Substitutions in a minibinder against a cupin barrel protein

A tyrosine on one strand of the target, a Cupin 2 conserved barrel domain-containing protein from Actinomycetes, offers a binder both a ring to lean on and a backbone to pair with. The starting design, a 63-residue minibinder, uses both.

Target sequence: MADRSSSPNRRVIVGLDASGRSTVVADASDLPIVRPSSTVELQEVWRQDSVPARLDDGTDPRREGALPAPPHGAVVRILTIEPFSGPSTEWVADLHYDDSLHIITMTSGLLDIVLEDGDVSLAPGDSIVLPASMHDLRNTSGEAATFVYTSFPLERQLSHS

Starting binder sequence: MTMYITKERVETLNDPDAFEEYEDPRTGRTLYRYVGEDVDEYFERLFASDDPNDKRLLLHFLI

Predicted starting complex, target first:
């Protein structure tokens, strides 16, 4: 796979030593870099199969294969989206959502969150909260956009069905 | 976790049968929801595909 993108981010994992004291149990810059498309790169920092997390169910998310979010748990990812290579007028939204609460915080670059009723432009330090709402992500800025993505399961309220 | 897309999008999919018509109970709108039995298998097929249409759909499971 392509490995010409950014270097793997550092991740430090804390745990307990034999005496029950807090300690570093892993410190490495070896997160797998996954490229689901030519313009998107992600590194999964952590996943838990449940919320709340269980001490025994946490595993290092470094693994082979697909990375869909766990159905009842949470993920934290670092994403980079390369700028759209064509004219900005040729970018086309692909609106979607799922039964999750997404939180995105920008760390570098510029990103638009495309909604049905307009767009939200984010700069480094800005955050958006997306609870089960139609969206797409657009980078027409000319530079890479990097953000932290956290997703939690959202129980839909079925108030009228 | 169930993913939802528009009617217009489902009509352009390579595998539209993976989605079924769904009335969103929050709003009464007609959308299309993923109904495949094995989302991990479907995700892996999209990940392996070279078709840009599949790659856009793949991203919906990720962001």

That tyrosine, target Tyr97, pairs with the binder's first strand, while the binder's third helix and tail reach target Pro36, Asp94, His96 and Tyr149. Every structure and outcome here is computed, not measured. Each round alters the running best, initially the starting design, and substitutions carry forward only where stated.

Binder Arg56 forms a salt bridge with target Asp136 and contacts Val92 and Asp94, while binder Leu62 rests against target Pro36 and Leu42. With leucine in place of Arg56 and arginine in place of Leu62, which way would binding move?

Prediction: Sharply downward, most likely. Leu56 only grazes target Asp94, Arg62 lies against target Leu67, and binder Phe47 and Leu58 also lose target Pro36. A charge may disrupt this nonpolar patch, though either substitution could be responsible.

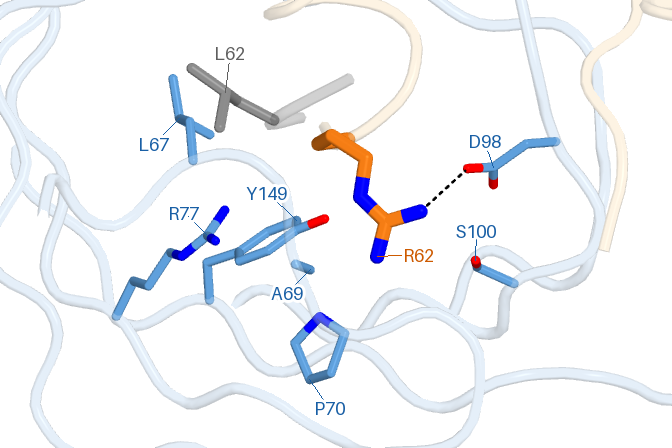
Arginine in place of Leu62 near target Leu67, Arg77 and Tyr149, with the old side chain gray, the new one orange and target residues blue. Throughout, dashed lines are the polar contacts of just the one model drawn; a bond that most other predictions lack is treated as absent in the text.

Binder Lys55 brushes target Pro36 and Ser37, and binder Ile63 sits against target Leu79 and Tyr149. Is there any binding penalty from asparagine in place of Lys55 and phenylalanine in place of Ile63?

Prediction: None to speak of, and no bonus either. Asn55 has no lasting contact, while Phe63 adds target Val40, Ile81 and Leu137. The pocket seems to have room for a ring, although a gain and a loss could be cancelling.

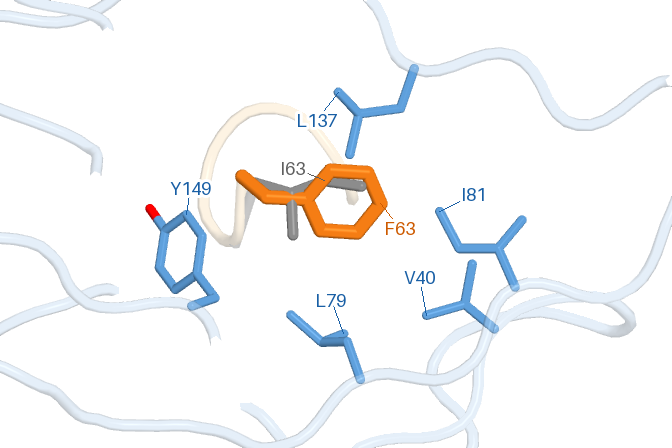
Phenylalanine in place of Ile63, among target Val40, Leu79, Ile81, Leu137 and Tyr149.

Binder Tyr4 pairs backbones with target Tyr97 and lies along Asp98 and Asp99; binder Arg56 bridges to target Asp136. Is binding up, down or flat with glutamate in place of Tyr4 and histidine in place of Arg56?

Prediction: Down. Glu4 gains a salt bridge to target Arg156, but the backbone pairing at binder positions 2 and 4 disappears, and His56 hardly reaches target Asp94. The loosened strand plausibly contributes.

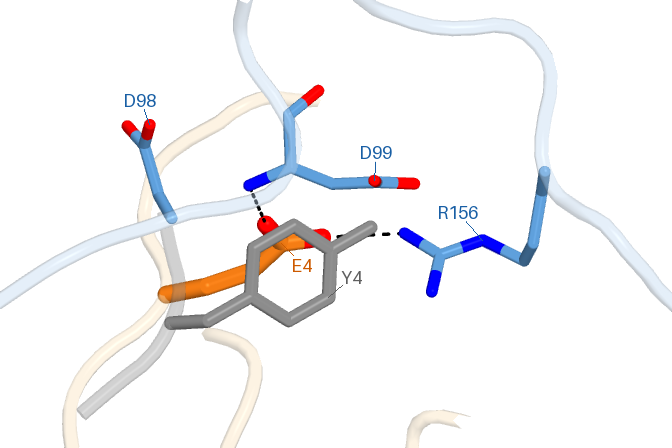
Glutamate in place of Tyr4 near target Asp98, Asp99 and Arg156, with the old binder laid onto the new pose.

Binder Phe43 covers target Ala66, Leu67 and Pro68, and binder Leu62 meets target Pro36 and Leu42. If the running best acquires tyrosine in place of Phe43 and glycine in place of Leu62, where does binding go?

Prediction: Downward, most likely. Tyr43 keeps target Leu67 and Pro68, whereas Gly62 retains only a backbone hydrogen bond to target Tyr149. Glycine removes packing and tends to weaken helices, a possible cause that this pair cannot isolate.

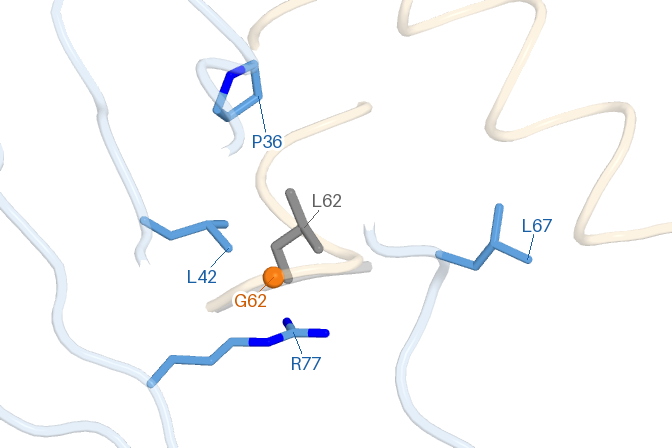
Glycine in place of Leu62, near target Pro36, Leu42, Leu67 and Arg77.

Binder Phe61 only skims target Pro68, Ala69 and Arg77. Does leucine in place of Phe61 carry any binding penalty?

Prediction: Yes, a penalty. Leucine skims the same residues, so the contacts do not explain the loss.

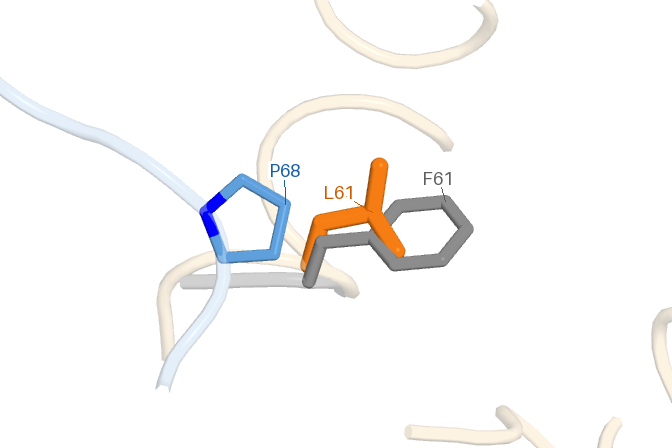
Leucine in place of Phe61, beside target Pro68.

Binder Arg56 engages target Val92, Asp94 and Asp136, and binder Leu59 nestles against target Pro36 and Val40. Does binding rise, fall or hold with isoleucine in place of Arg56 and glutamine in place of Leu59?

Prediction: It falls. Ile56 has only a glancing contact with target Asp94. Gln59 keeps target Val40 and hydrogen-bonds to Ser37 but leaves Pro36. An amide may suit this greasy spot poorly, though its share of the loss is unknown.

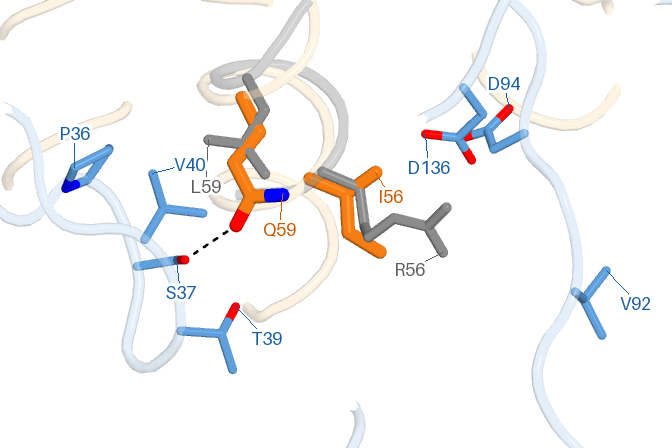
Glutamine in place of Leu59 and isoleucine in place of Arg56, with target Pro36, Ser37, Val40, Asp94 and Asp136.

Binder Arg26, in a loop, hydrogen-bonds to target Tyr97 and the Ala132 backbone, close to the like charge of target Arg156. Which direction would binding take with isoleucine in place of Arg26?

Prediction: Probably neither; it stays flat. Ile26 leans on target Arg156 and Leu158. New packing and relief from repulsion may offset the lost hydrogen bonds.

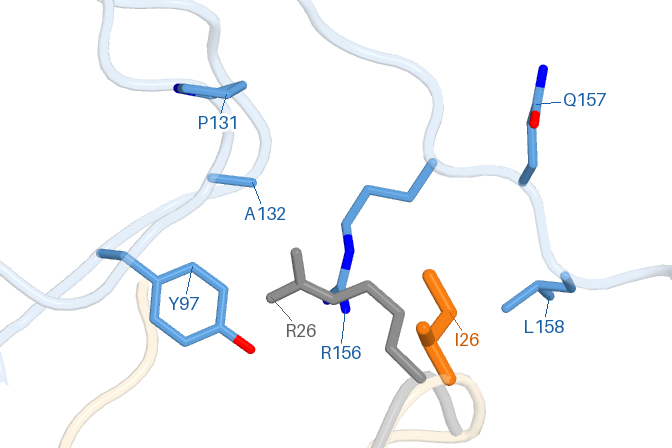
Isoleucine in place of Arg26, near target Tyr97, Ala132, Arg156 and Leu158.

Binder Tyr4 lies along target Tyr97 through Asp99, and binder Tyr22 just reaches target Arg156. Is there any cost to binding from lysine in place of Tyr4 and histidine in place of Tyr22?

Prediction: No clear cost, and no benefit. His22 makes no steady contact. Lys4 forms a salt bridge with target Asp99 and, unlike glutamate, preserves the backbone pairing with Tyr97, suggesting that the pairing matters more than the ring.

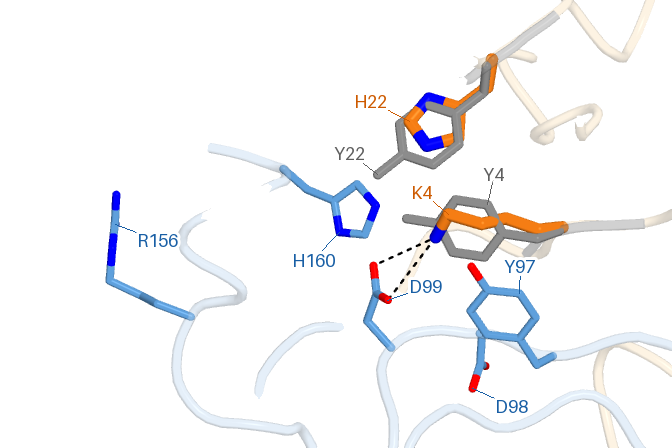
Lysine in place of Tyr4 and histidine in place of Tyr22, with target Tyr97, Asp99 and Arg156.

Binder His60, on the third helix, both presses against and hydrogen-bonds to target Asp94 and His96. Up, down or flat: how is binding with asparagine in place of His60?

Prediction: Up, and Asn60 joins the running best. It keeps the hydrogen bonds and the packing against target His96 but no longer presses on Asp94. The smaller amide may satisfy the same polar partners with less crowding.

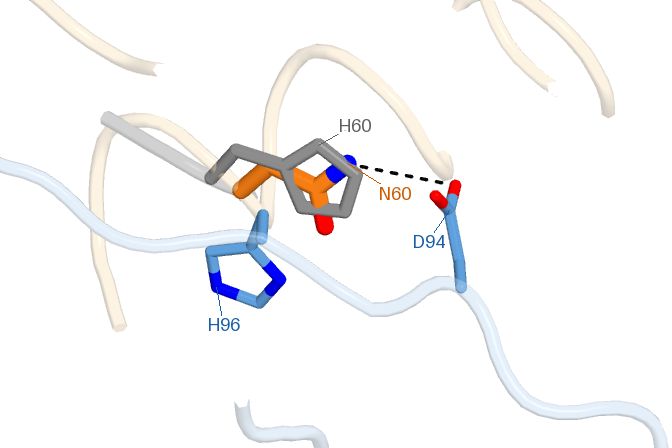
Asparagine in place of His60, beside target Asp94 and His96.

Binder Phe61 now grazes only target Pro68. Supposing the running best takes arginine in place of Phe61, which way does binding move?

Prediction: Downward, most likely. Arg61 settles against target Pro68 and forms a salt bridge with Asp98, but binder Phe43 loses target Leu67 and Pro68. Since leucine also fares worse here, the ring may help organize the binder's own packing.

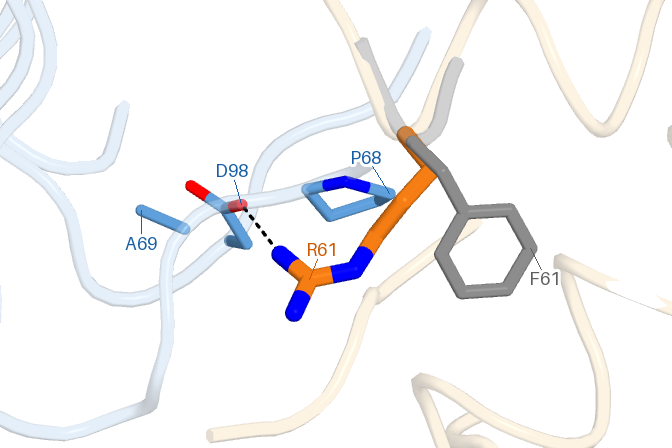
Arginine in place of Phe61, near target Pro68, Ala69 and Asp98.

Binder Leu62 now touches target Pro36, Ala66 and Leu67, and its backbone bonds to Arg77 and Tyr149. Any binding penalty from isoleucine in place of Leu62?

Prediction: None, and no bonus either. Ile62 keeps just target Pro36 and the bond to Tyr149. Set beside the arginine and glycine rounds, this suggests that nonpolar contact with Pro36 is the useful feature.

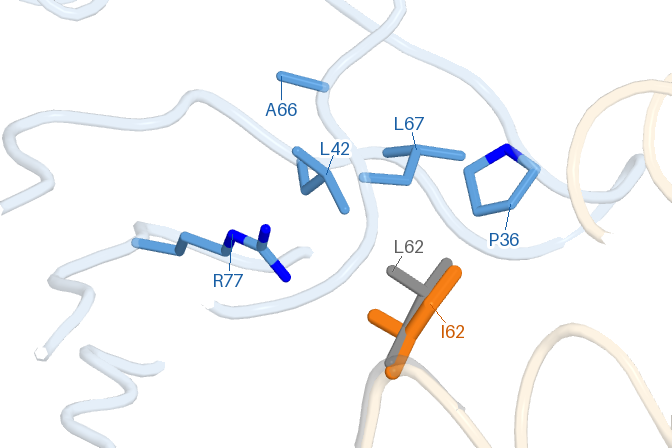
Isoleucine in place of Leu62, near target Pro36, Ala66, Leu67 and Arg77.

Binder Phe43 rests on target Ala66 through Pro68, and binder Arg56 bonds to target Asp136 and the Val92 backbone. Is binding up, down or flat with methionine in place of Phe43 and lysine in place of Arg56?

Prediction: Up, and both substitutions enter the running best. Met43 covers target Leu67 and Pro68, binder Asp40 gains contact with Pro68, and Lys56 lies against target Asp94. The bridge to Asp136 appears dispensable. Flexible side chains may let the helices seat better, but neither substitution earns the credit alone.

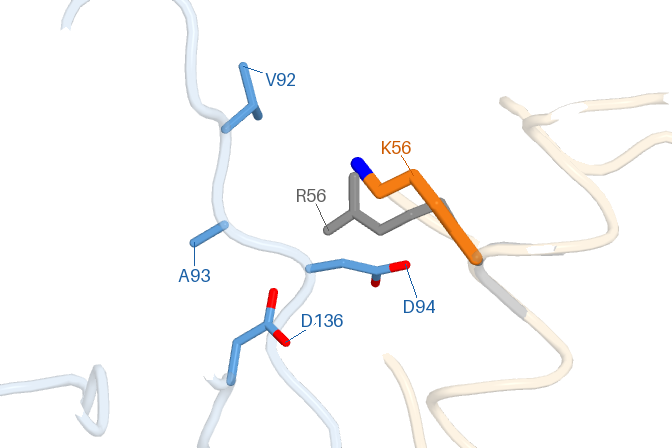
Lysine in place of Arg56, near target Val92, Asp94 and Asp136.

Binder Asp24, on the second strand, now scarcely meets target Tyr97. Where would binding head with valine in place of Asp24?

Prediction: Probably nowhere. Val24 is just as marginal against target Tyr97, so the charge seems to contribute little at this stage.

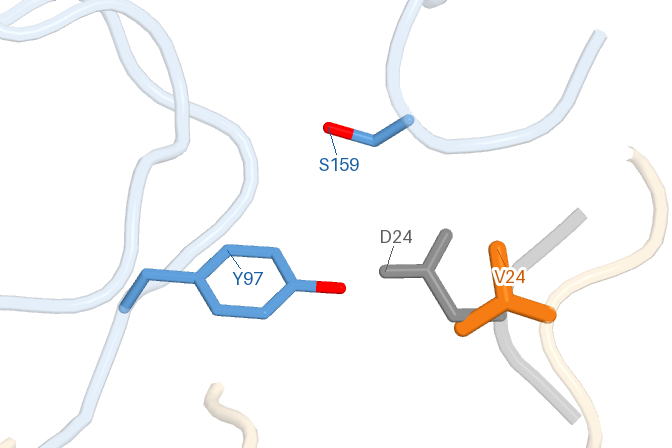
Valine in place of Asp24, near target Tyr97 and Ser159.

Binder Arg29, on the third strand, forms a salt bridge with target Glu116. Does binding pay a penalty for lysine in place of Arg29?

Prediction: No, nor does it gain. Lys29 makes the same bridge, so either positive side chain appears to serve.

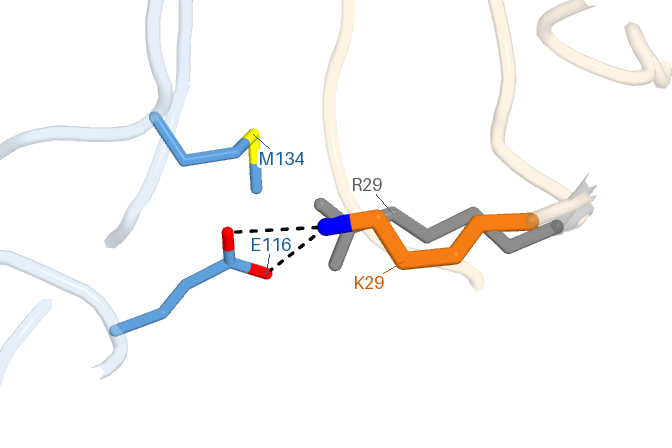
Lysine in place of Arg29, near target Glu116 and Met134.

Binder Ile63 ends the chain against target Leu79, Leu137 and Tyr149, its backbone bonded to His135. Does binding rise, fall or stay flat with valine in place of Ile63?

Prediction: Flat. Val63 keeps all these contacts, and the pocket seems tolerant of nonpolar side chains of different sizes.

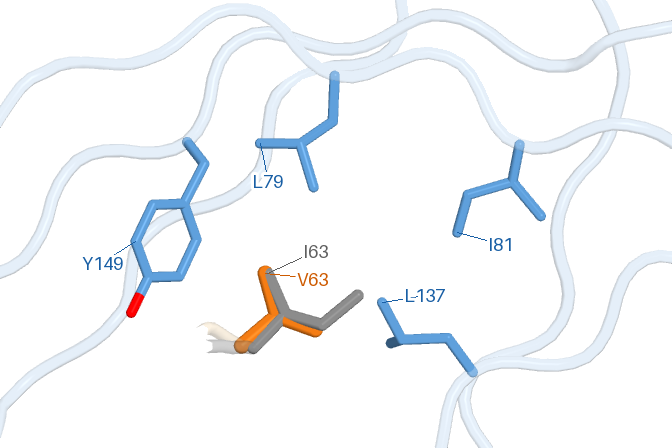
Valine in place of Ile63, among target Leu79, Ile81, Leu137 and Tyr149.

Binder Arg29 pairs with target Glu116, and binder Asn60 hydrogen-bonds to target Asp94 and His96. If the running best acquires lysine in place of Arg29 and tyrosine in place of Asn60, which way does binding go?

Prediction: Steeply downward, most likely. Lys29 keeps its bridge and is neutral alone, which points to Tyr60. The ring presses on target Asp94 and His96 but loses the hydrogen bond to His96, and binder Arg9 loses its salt bridge to Asp94. Tyrosine is probably too bulky here.

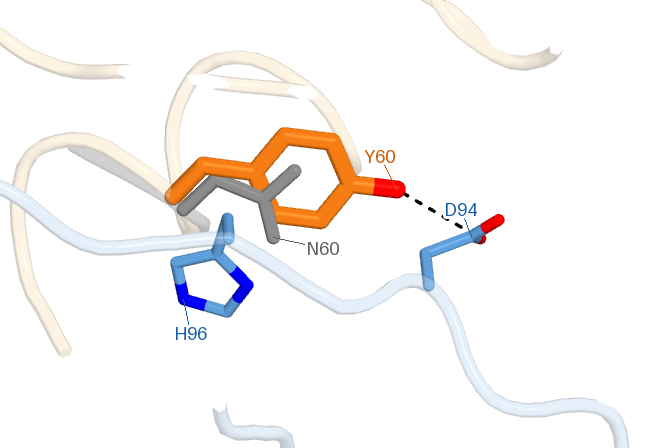
Tyrosine in place of Asn60, beside target Asp94 and His96.

Binder Asp40, on the second helix, rests against target Pro68. Any binding penalty from glycine in place of Asp40?

Prediction: None evident, and no bonus. Gly40 only brushes target Pro68, suggesting that the aspartate's contact is peripheral.

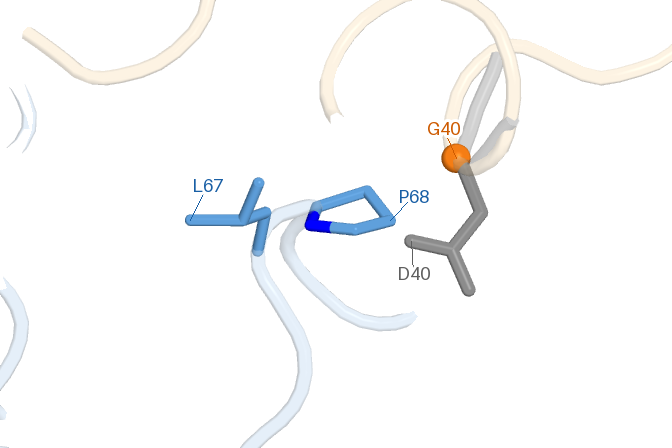
Glycine in place of Asp40, near target Leu67 and Pro68.

The best design overall has methionine in place of Phe43, lysine in place of Arg56 and asparagine in place of His60. It is predicted to bind far better than the starting design, and its interface is modelled with confidence.

Final binder sequence: MTMYITKERVETLNDPDAFEEYEDPRTGRTLYRYVGEDVDEYMERLFASDDPNDKKLLLNFLI

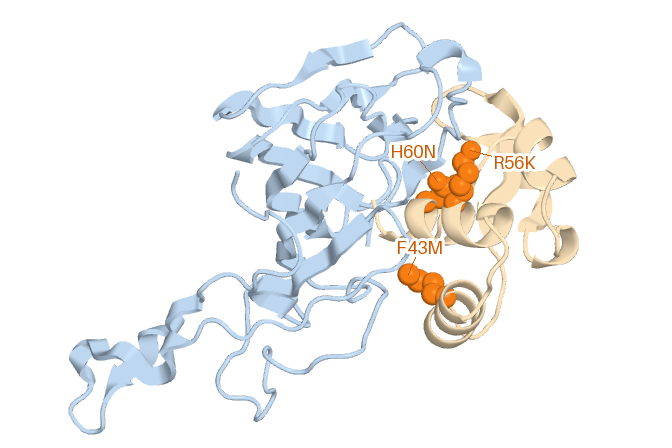
The whole final complex, with the target pale blue, the binder pale orange and the side chains that differ from the start as orange spheres.

Against this target, the predictions favor a compact polar side chain at binder position 60 that hydrogen-bonds to both target Asp94 and His96: asparagine does better than histidine, and tyrosine appears much worse. They favor nonpolar residues at binder positions 59 and 62 against target Pro36, and phenylalanine at 61 despite its sparse contacts. At binder position 63, isoleucine, valine and apparently phenylalanine all suit the pocket around target Leu79 and Tyr149. Binder Met43 and Lys56 are favored as a pair, and every design lacking arginine or lysine at 56 does worse, though always alongside another substitution.

Elsewhere, the better models keep binder position 4 paired with the backbone of target Tyr97 and a positive residue at binder position 29 facing target Glu116, while binder positions 24, 26 and 40 tolerate the changes tried. The predictions argue against bulk at 60 and against leucine or arginine at 61. Less certainly, because the evidence comes from paired substitutions, they also disfavor glutamate at 4, glutamine at 59, and arginine or glycine at 62.